Mutations in a minibinder against a Pseudonocardia anti-sigma regulatory factor

The target is an anti-sigma regulatory factor (Ser/Thr protein kinase) from Pseudonocardia.

Target sequence: MVEPLRIVLPCEASSAATSRREMRAWLLELCGPDQLCDTCDDLVFAVSEAVTNSIDHAYLTRPTGPVSLRCAVEESPDAASGLAVVVQVGDEGAWRTPPEDPGDRGRGLMMMRASVDAMDVQVHVSGTTVVLRTDLRCPSLVPSGA

Starting binder sequence: NREAFLSNYRAYQALKSLILSKAEKTGRFAEAMQALKLLVKLMDEKPAPKDLKTPEEFFAYYAKESPELAKVLQ

Computed backbone of the complex, before any changes:
């Protein structure tokens, strides 16, 4: 079983790229070795958008703390692989209601939601956590010929 | 270099906004999503030359690498 991934990222422009590199490496242990399947690529994209949201929010307001990335594999009995990945992207920034014409922020949430099986945004006094879940559909994990 | 990372970050945000804005006008959201996913992968695999500065320059550079990306902005 692949060990959970836990990364703490600085609130910096480069952290989205770092998150993508680390997520790809971690997912290749499940899905690879050569390349990720489309489902895993979609998850990397969604995580990149979640990290970007945290950076963009903190960058436009007061500096906050770091951005945390936590990934784990869970059992998913209804999935053909029997497995799902759950990702939590957390920040310590103050959530602000977007202006009535938020544009890019609304688009980011739409893109995340479109790229995973489930998404939840948890707003706390101390920050925000985006939870992303997707069943693994990597060919290496799905029995052939079913 | 922090200024280079900020410039690339802003160029990425502008390219994303441009692609999604085009999709809003054409209704081709599935194609736009695929293009954005390809753009992110291309930027990770082939970082742009340091002398590129504008979103248009970044787009032209990556559009040579991906016909799908070029087609979305057609």
């Amino acid at each position: 079983m692949v060990e959970p991934l836990r990364i703490v990222l600085p609130c910096e422009a480069s952290s989205a790229a770092t998150s993508r590199r680390e997520m790809r490496a971690w997912l290749l242990e499940l899905c690879g070795p050569d390349q990720l399947c489309d489902t895993c690529d979609d998850l990397v994209f969604a995580v990149s958008e979640a990290v970007t949201n945290s950076i963009d929010h903190a960058y436009l307001t007061r500096p906050t703390g770091p951005v945390s990335l936590r990934c784990a594999v869970e059992e998913s009995p209804d999935a053909a692989s029997g497995l799902a990945v759950v990702v939590q992207v957390g920040d310590e920034g103050a959530w602000r209601t977007p202006p009535e014409d938020p544009g890019d922020r609304g688009r980011g949430l739409m893109m995340m939601r479109a790229s995973v099986d489930a998404m939840d945004v948890q707003v706390h006094v101390s920050g925000t956590t985006v939870v992303l879940r997707t069943d693994l559909r990597c060919p290496s994990l799905v029995p052939s010929g079913a | 270099n922090r200024e280079a990372f900020l410039s690339n970050y802003r160029a990425y945000q502008a390219l994303k906004s441009l692609i999604l804005s085009k999709a809003e006008k054409t209704g081709r959201f599935a194609e736009a999503m695929q293009a954005l996913k390809l753009l992110v992968k291309l930027m990770d695999e082939k970082p742009a030359p340091k002398d590129l500065k504008t979103p248009e320059e970044f787009f032209a550079y990556y559009a040579k690498e991906s016909p799908e990306l070029a087609k979305v902005l057609q």

The structures and binding effects described here, however plausible, are computed predictions and not measurements.

Is M33R expected to increase the binder's affinity for the target? Yes, an increase is expected. In the binder's second helix, methionine rests against the target's F45 and M111. Arginine keeps F45, reaches A114, and adds a salt bridge to D42 and a hydrogen bond to S115, while binder L36 picks up target M111. The gain may reflect better local fit as much as charge. M33R joins the parent sequence, the best design so far, on which each new variant is built.

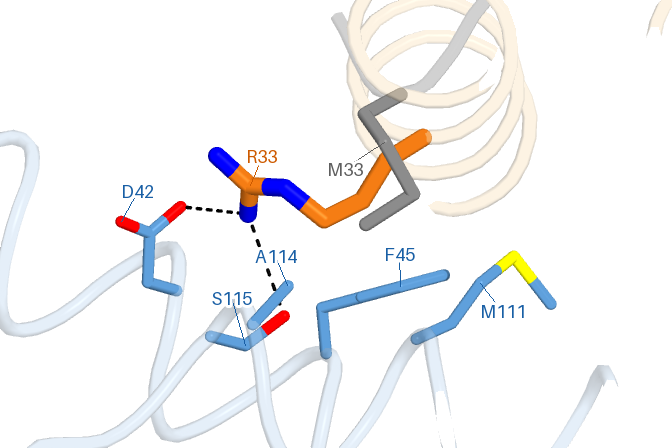
M33R beside target D42, F45, M111, A114 and S115, with the old side chain gray, the new one orange and target residues blue. These views use one predicted model apiece and draw its polar contacts as dashes; only those that persist from model to model count as bonds in the text.

Is the K37F variant likely to gain or lose affinity? It is likely to lose a great deal. This second-helix lysine pairs with the target's D38 and D42 and lies against D41 and F45. Phenylalanine cannot be placed reliably, so its contacts are unknown, but removing a positive charge from this acidic patch is plausibly costly.

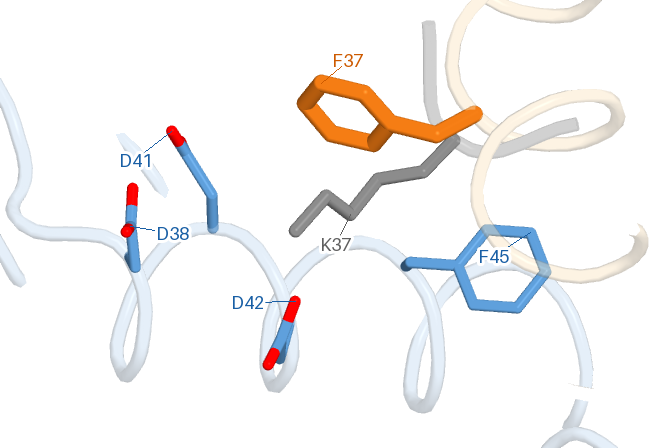
K37F beside target D38, D41, D42 and F45.

Does K16L make this a better binder? No, it is predicted to make a far worse one. Lysine reaches from the first helix to form a salt bridge with target E49. Leucine, shorter and uncharged, finds no lasting partner, which suggests that the pairing matters.

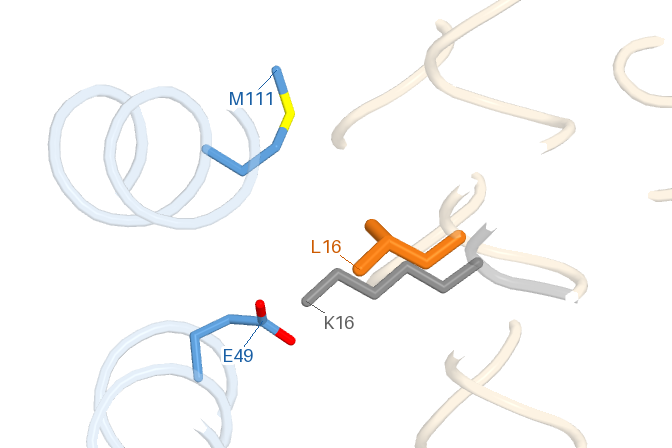
K16L beside target E49 and M111.

Should we expect L38S to raise affinity? Yes, a rise is expected. Neither leucine nor serine at this second-helix position holds a contact with the target, so the contacts do not explain the gain. The parent sequence now carries M33R+L38S.

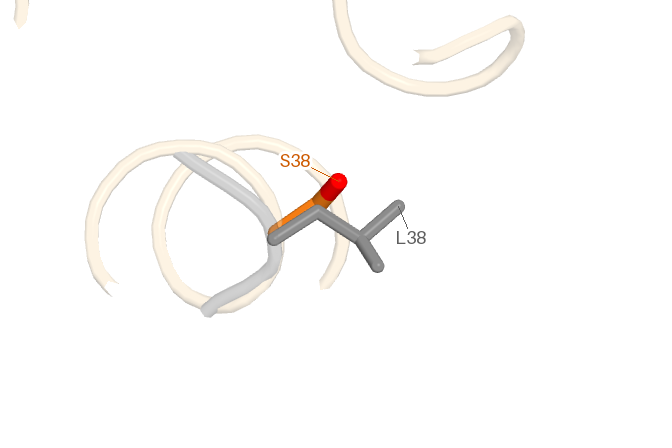
L38S, with no target residue near enough to draw.

Which way is affinity likely to move with D44Q? It is likely to fall sharply. Aspartate in the second helix forms salt bridges with target R20 and R24, whereas neutral glutamine only grazes R20. Other contacts rearrange: some appear, but binder K16 loses target M111, binder K37 trades target D38 for D41, and binder V40 loses target F45. The cost may come from giving up the bridges with little local packing in return.

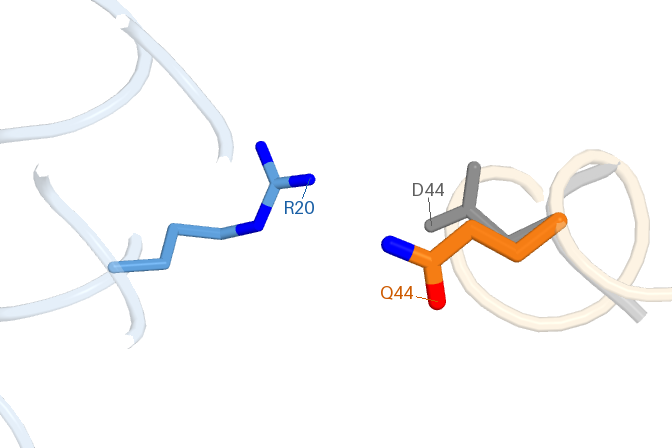
D44Q beside target R20, with the old binder laid onto the new pose.

Does K37W improve the binder? No, predicted binding is much worse. Tryptophan lies against target R20, D41, V44 and F45 and donates a hydrogen bond to D41, but lysine's bridges to D38 and D42 vanish, along with some packing elsewhere. A broad ring apparently cannot stand in for the charge.

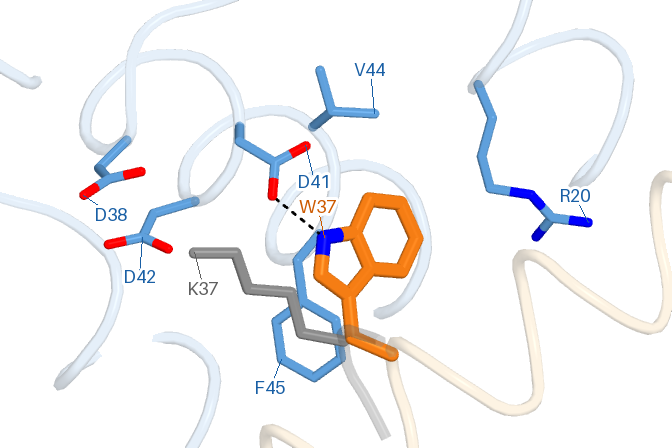
K37W beside target R20, D38, D41, D42, V44 and F45.

Is D44Y expected to increase affinity? No, a large decrease is expected. Tyrosine leans on target R24 and V44, giving up both salt bridges and the contact with R20, and binder K16 loses target M111. The rigid ring may fit poorly beside the two arginines.

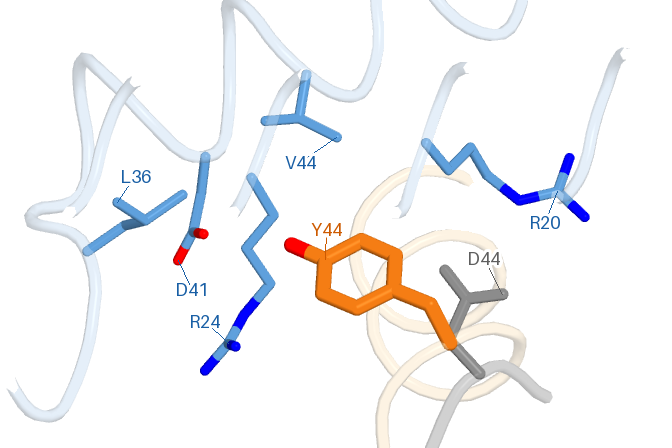
D44Y beside target R20, R24, L36, D41 and V44.

Is the R33I variant likely to gain or lose affinity? Likely neither; affinity probably holds. Isoleucine retains target M111 but drops arginine's links to D42, A114 and S115. Binder K37 gains a hydrogen bond to target S115 and loses its bridge to D38. Arginine's polar contacts therefore seem replaceable, perhaps because a compact hydrophobic side chain also fits. The parent sequence keeps R33.

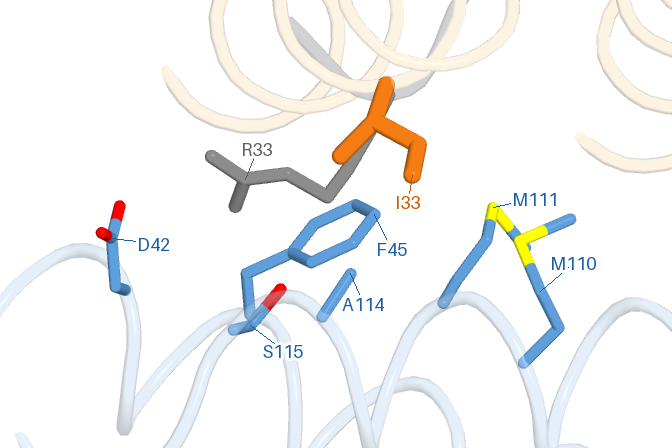
R33I beside target D42, F45, M110, M111, A114 and S115.

Does K37H make a better binder? No, a far worse one is predicted. Histidine preserves lysine's packing against target D41, D42 and F45 but forms neither salt bridge, and binder K16 and L36 lose target M111. Histidine is mostly uncharged at neutral pH, which again points to a need for positive charge.

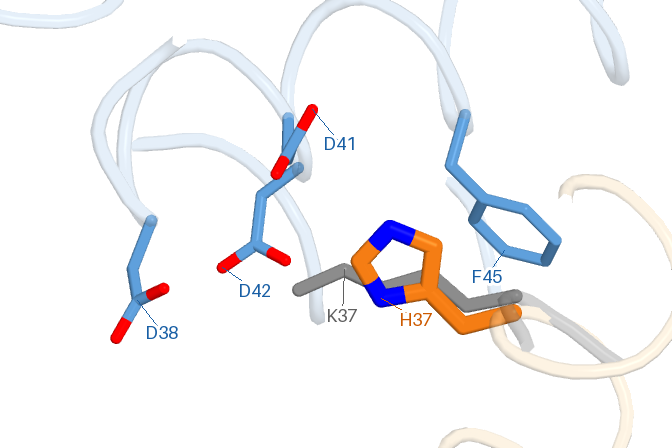
K37H beside target D38, D41, D42 and F45.

Would we expect higher affinity from L6K? No, essentially no change is expected. Leucine and lysine alike only brush target A13 from the first helix, so there is probably little to gain or lose. The parent sequence keeps L6.

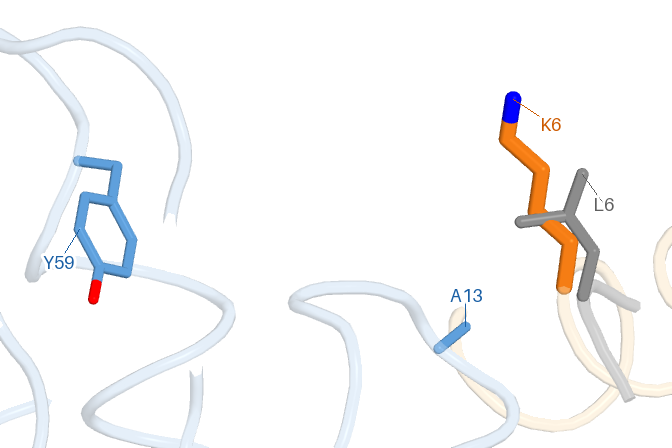
L6K beside target A13 and Y59.

Is E24L likely to strengthen or weaken binding? Probably neither. This first-helix glutamate both touches target R107 and pairs with its charge. Leucine keeps only the packing, which suggests that this salt bridge adds little. The mutation is not carried forward.

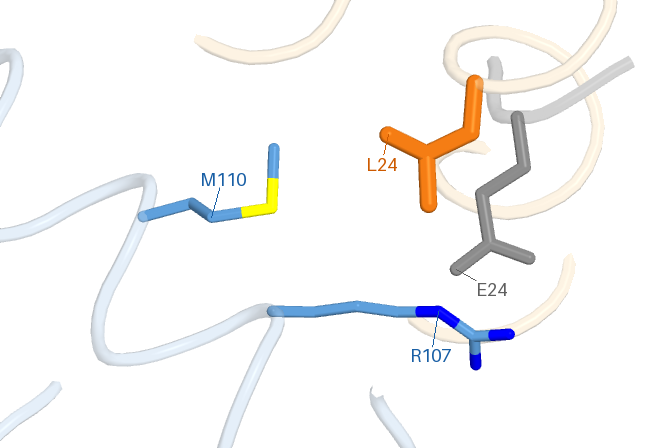
E24L beside target R107 and M110.

Is the binder any better with D44M? No, it is predicted to be about the same. The salt bridges go, but methionine lies along target R20, R24 and V44, and binder Q13 gains a hydrogen bond to target D56. Unlike glutamine or tyrosine, this flexible chain stays against both arginines, which may compensate for the lost charge. Binder K16 loses target M111 here too, so that loss alone is unlikely to explain the earlier drops. The parent sequence keeps D44.

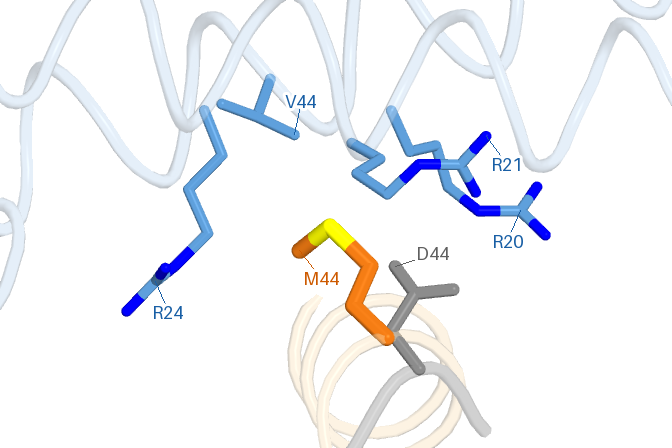
D44M beside target R20, R21, R24 and V44.

Is F5I expected to increase affinity? Yes, an increase is expected. Both side chains sit against target S14, near the start of the binder's first helix, and binder Y9 now also reaches target A16. The smaller isoleucine may let this end of the helix settle more snugly. F5I joins the parent sequence.

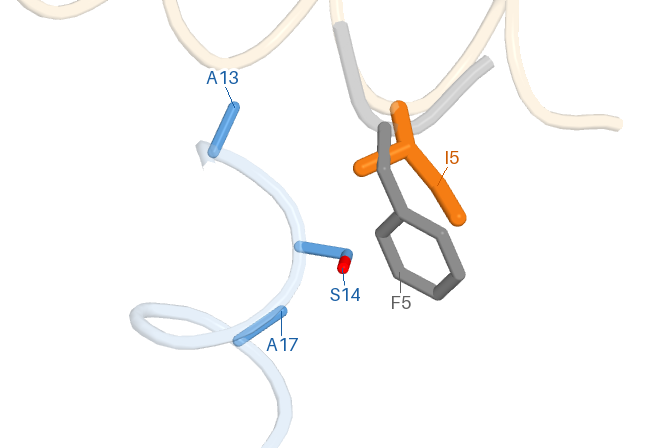
F5I beside target A13, S14 and A17.

Is the K37R variant likely to gain or lose affinity? Affinity is predicted to hold. Arginine preserves the bridges to target D38 and D42 and the packing against D41, D42 and F45, adding a hydrogen bond to the backbone of D38. Either long, positive side chain seems to serve, and the parent sequence keeps lysine.

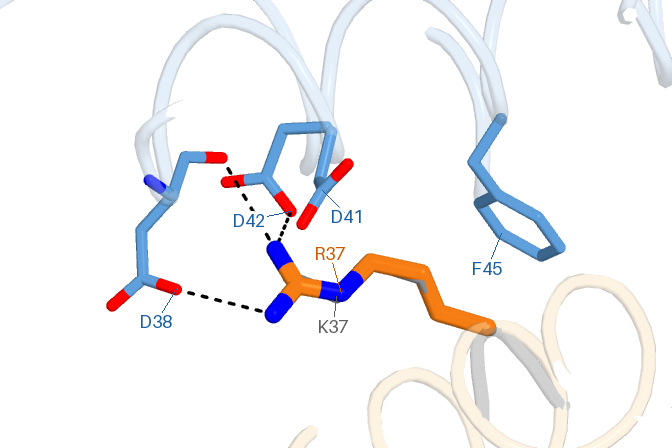
K37R beside target D38, D41, D42 and F45.

Does V40E make this a better binder? No, it is predicted to be much the same. Valine in the second helix touches target R20 and F45. Glutamate gains a salt bridge to R20 and a hydrogen bond to S48, but leaves F45 and approaches the like charge of target E49, which loses its hydrogen bond to binder Y12. The gains and losses may cancel, and V40 stays.

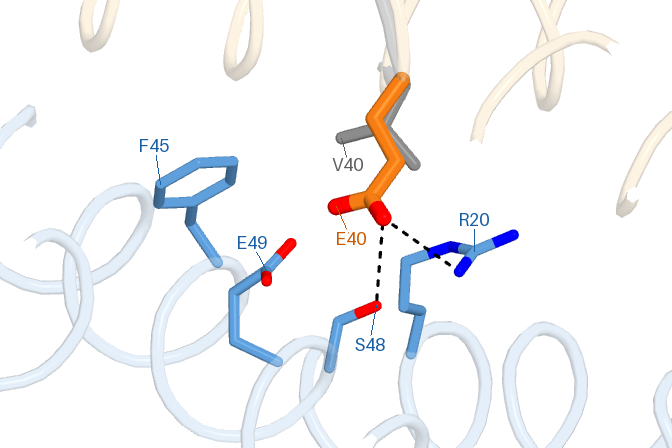
V40E beside target R20, F45, S48 and E49.

Should Q34M raise affinity? No real change is expected. Glutamine in the second helix only skims target D42, and methionine makes no persistent contact, so the position appears peripheral. The parent sequence keeps Q34.

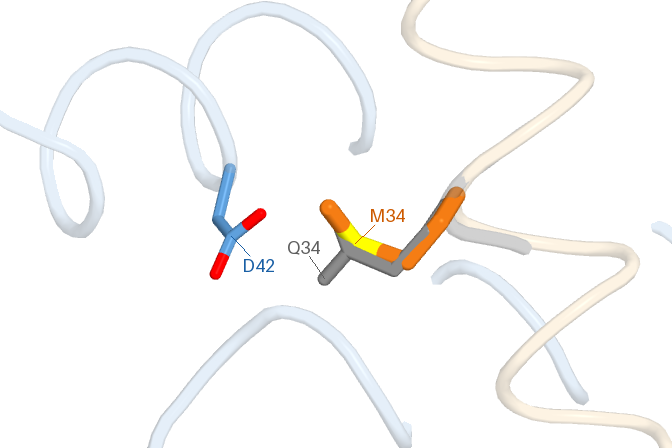
Q34M beside target D42.

Is Y9V likely to gain or lose affinity? It is likely to lose heavily. Tyrosine extends from the first helix across target A13, A16, T52 and I55 and forms a hydrogen bond with D56. Valine reaches only A13, and probably lacks both the size and the polar tip that this site favors.

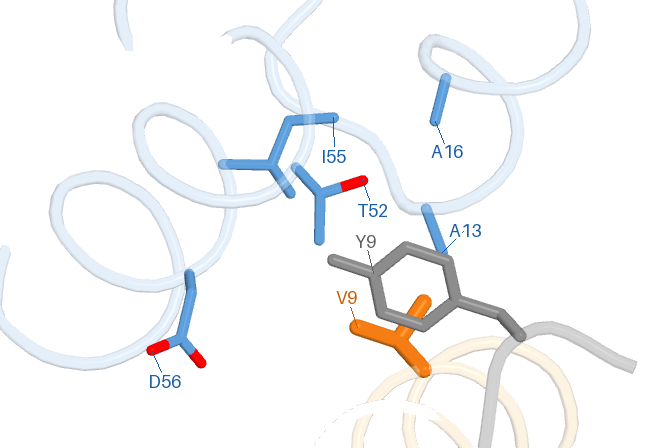
Y9V beside target A13, A16, T52, I55 and D56.

The best design overall is F5I+M33R+L38S, which has a confidently modelled interface and is predicted to bind far better than the starting binder.

Final binder sequence: NREAILSNYRAYQALKSLILSKAEKTGRFAEARQALKSLVKLMDEKPAPKDLKTPEEFFAYYAKESPELAKVLQ

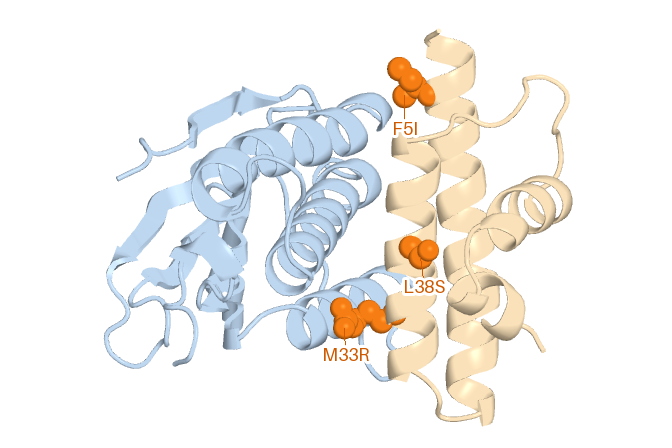
The whole final complex, with the target pale blue, the binder pale orange and the side chains of F5I+M33R+L38S as orange spheres.

What, then, does this target want from a binder? The predictions favor tyrosine at binder position 9, spanning the target surface from A13 to D56; lysine at 16, facing target E49; and lysine or arginine at 37, facing target D38 and D42. At binder position 44 they favor a side chain that engages both target R20 and R24, whether aspartate through charge or methionine through packing. Arginine or isoleucine suits position 33, isoleucine is preferred to phenylalanine at 5, and serine to leucine at 38, although no contact accounts for that preference.

The substitutions tried at binder positions 6, 24, 34 and 40 make little predicted difference, so making or breaking a salt bridge is not enough to foretell an outcome. The predictions argue against shrinking Y9 to valine, replacing K16 with leucine, putting an aromatic ring at 37, or placing glutamine or tyrosine at 44.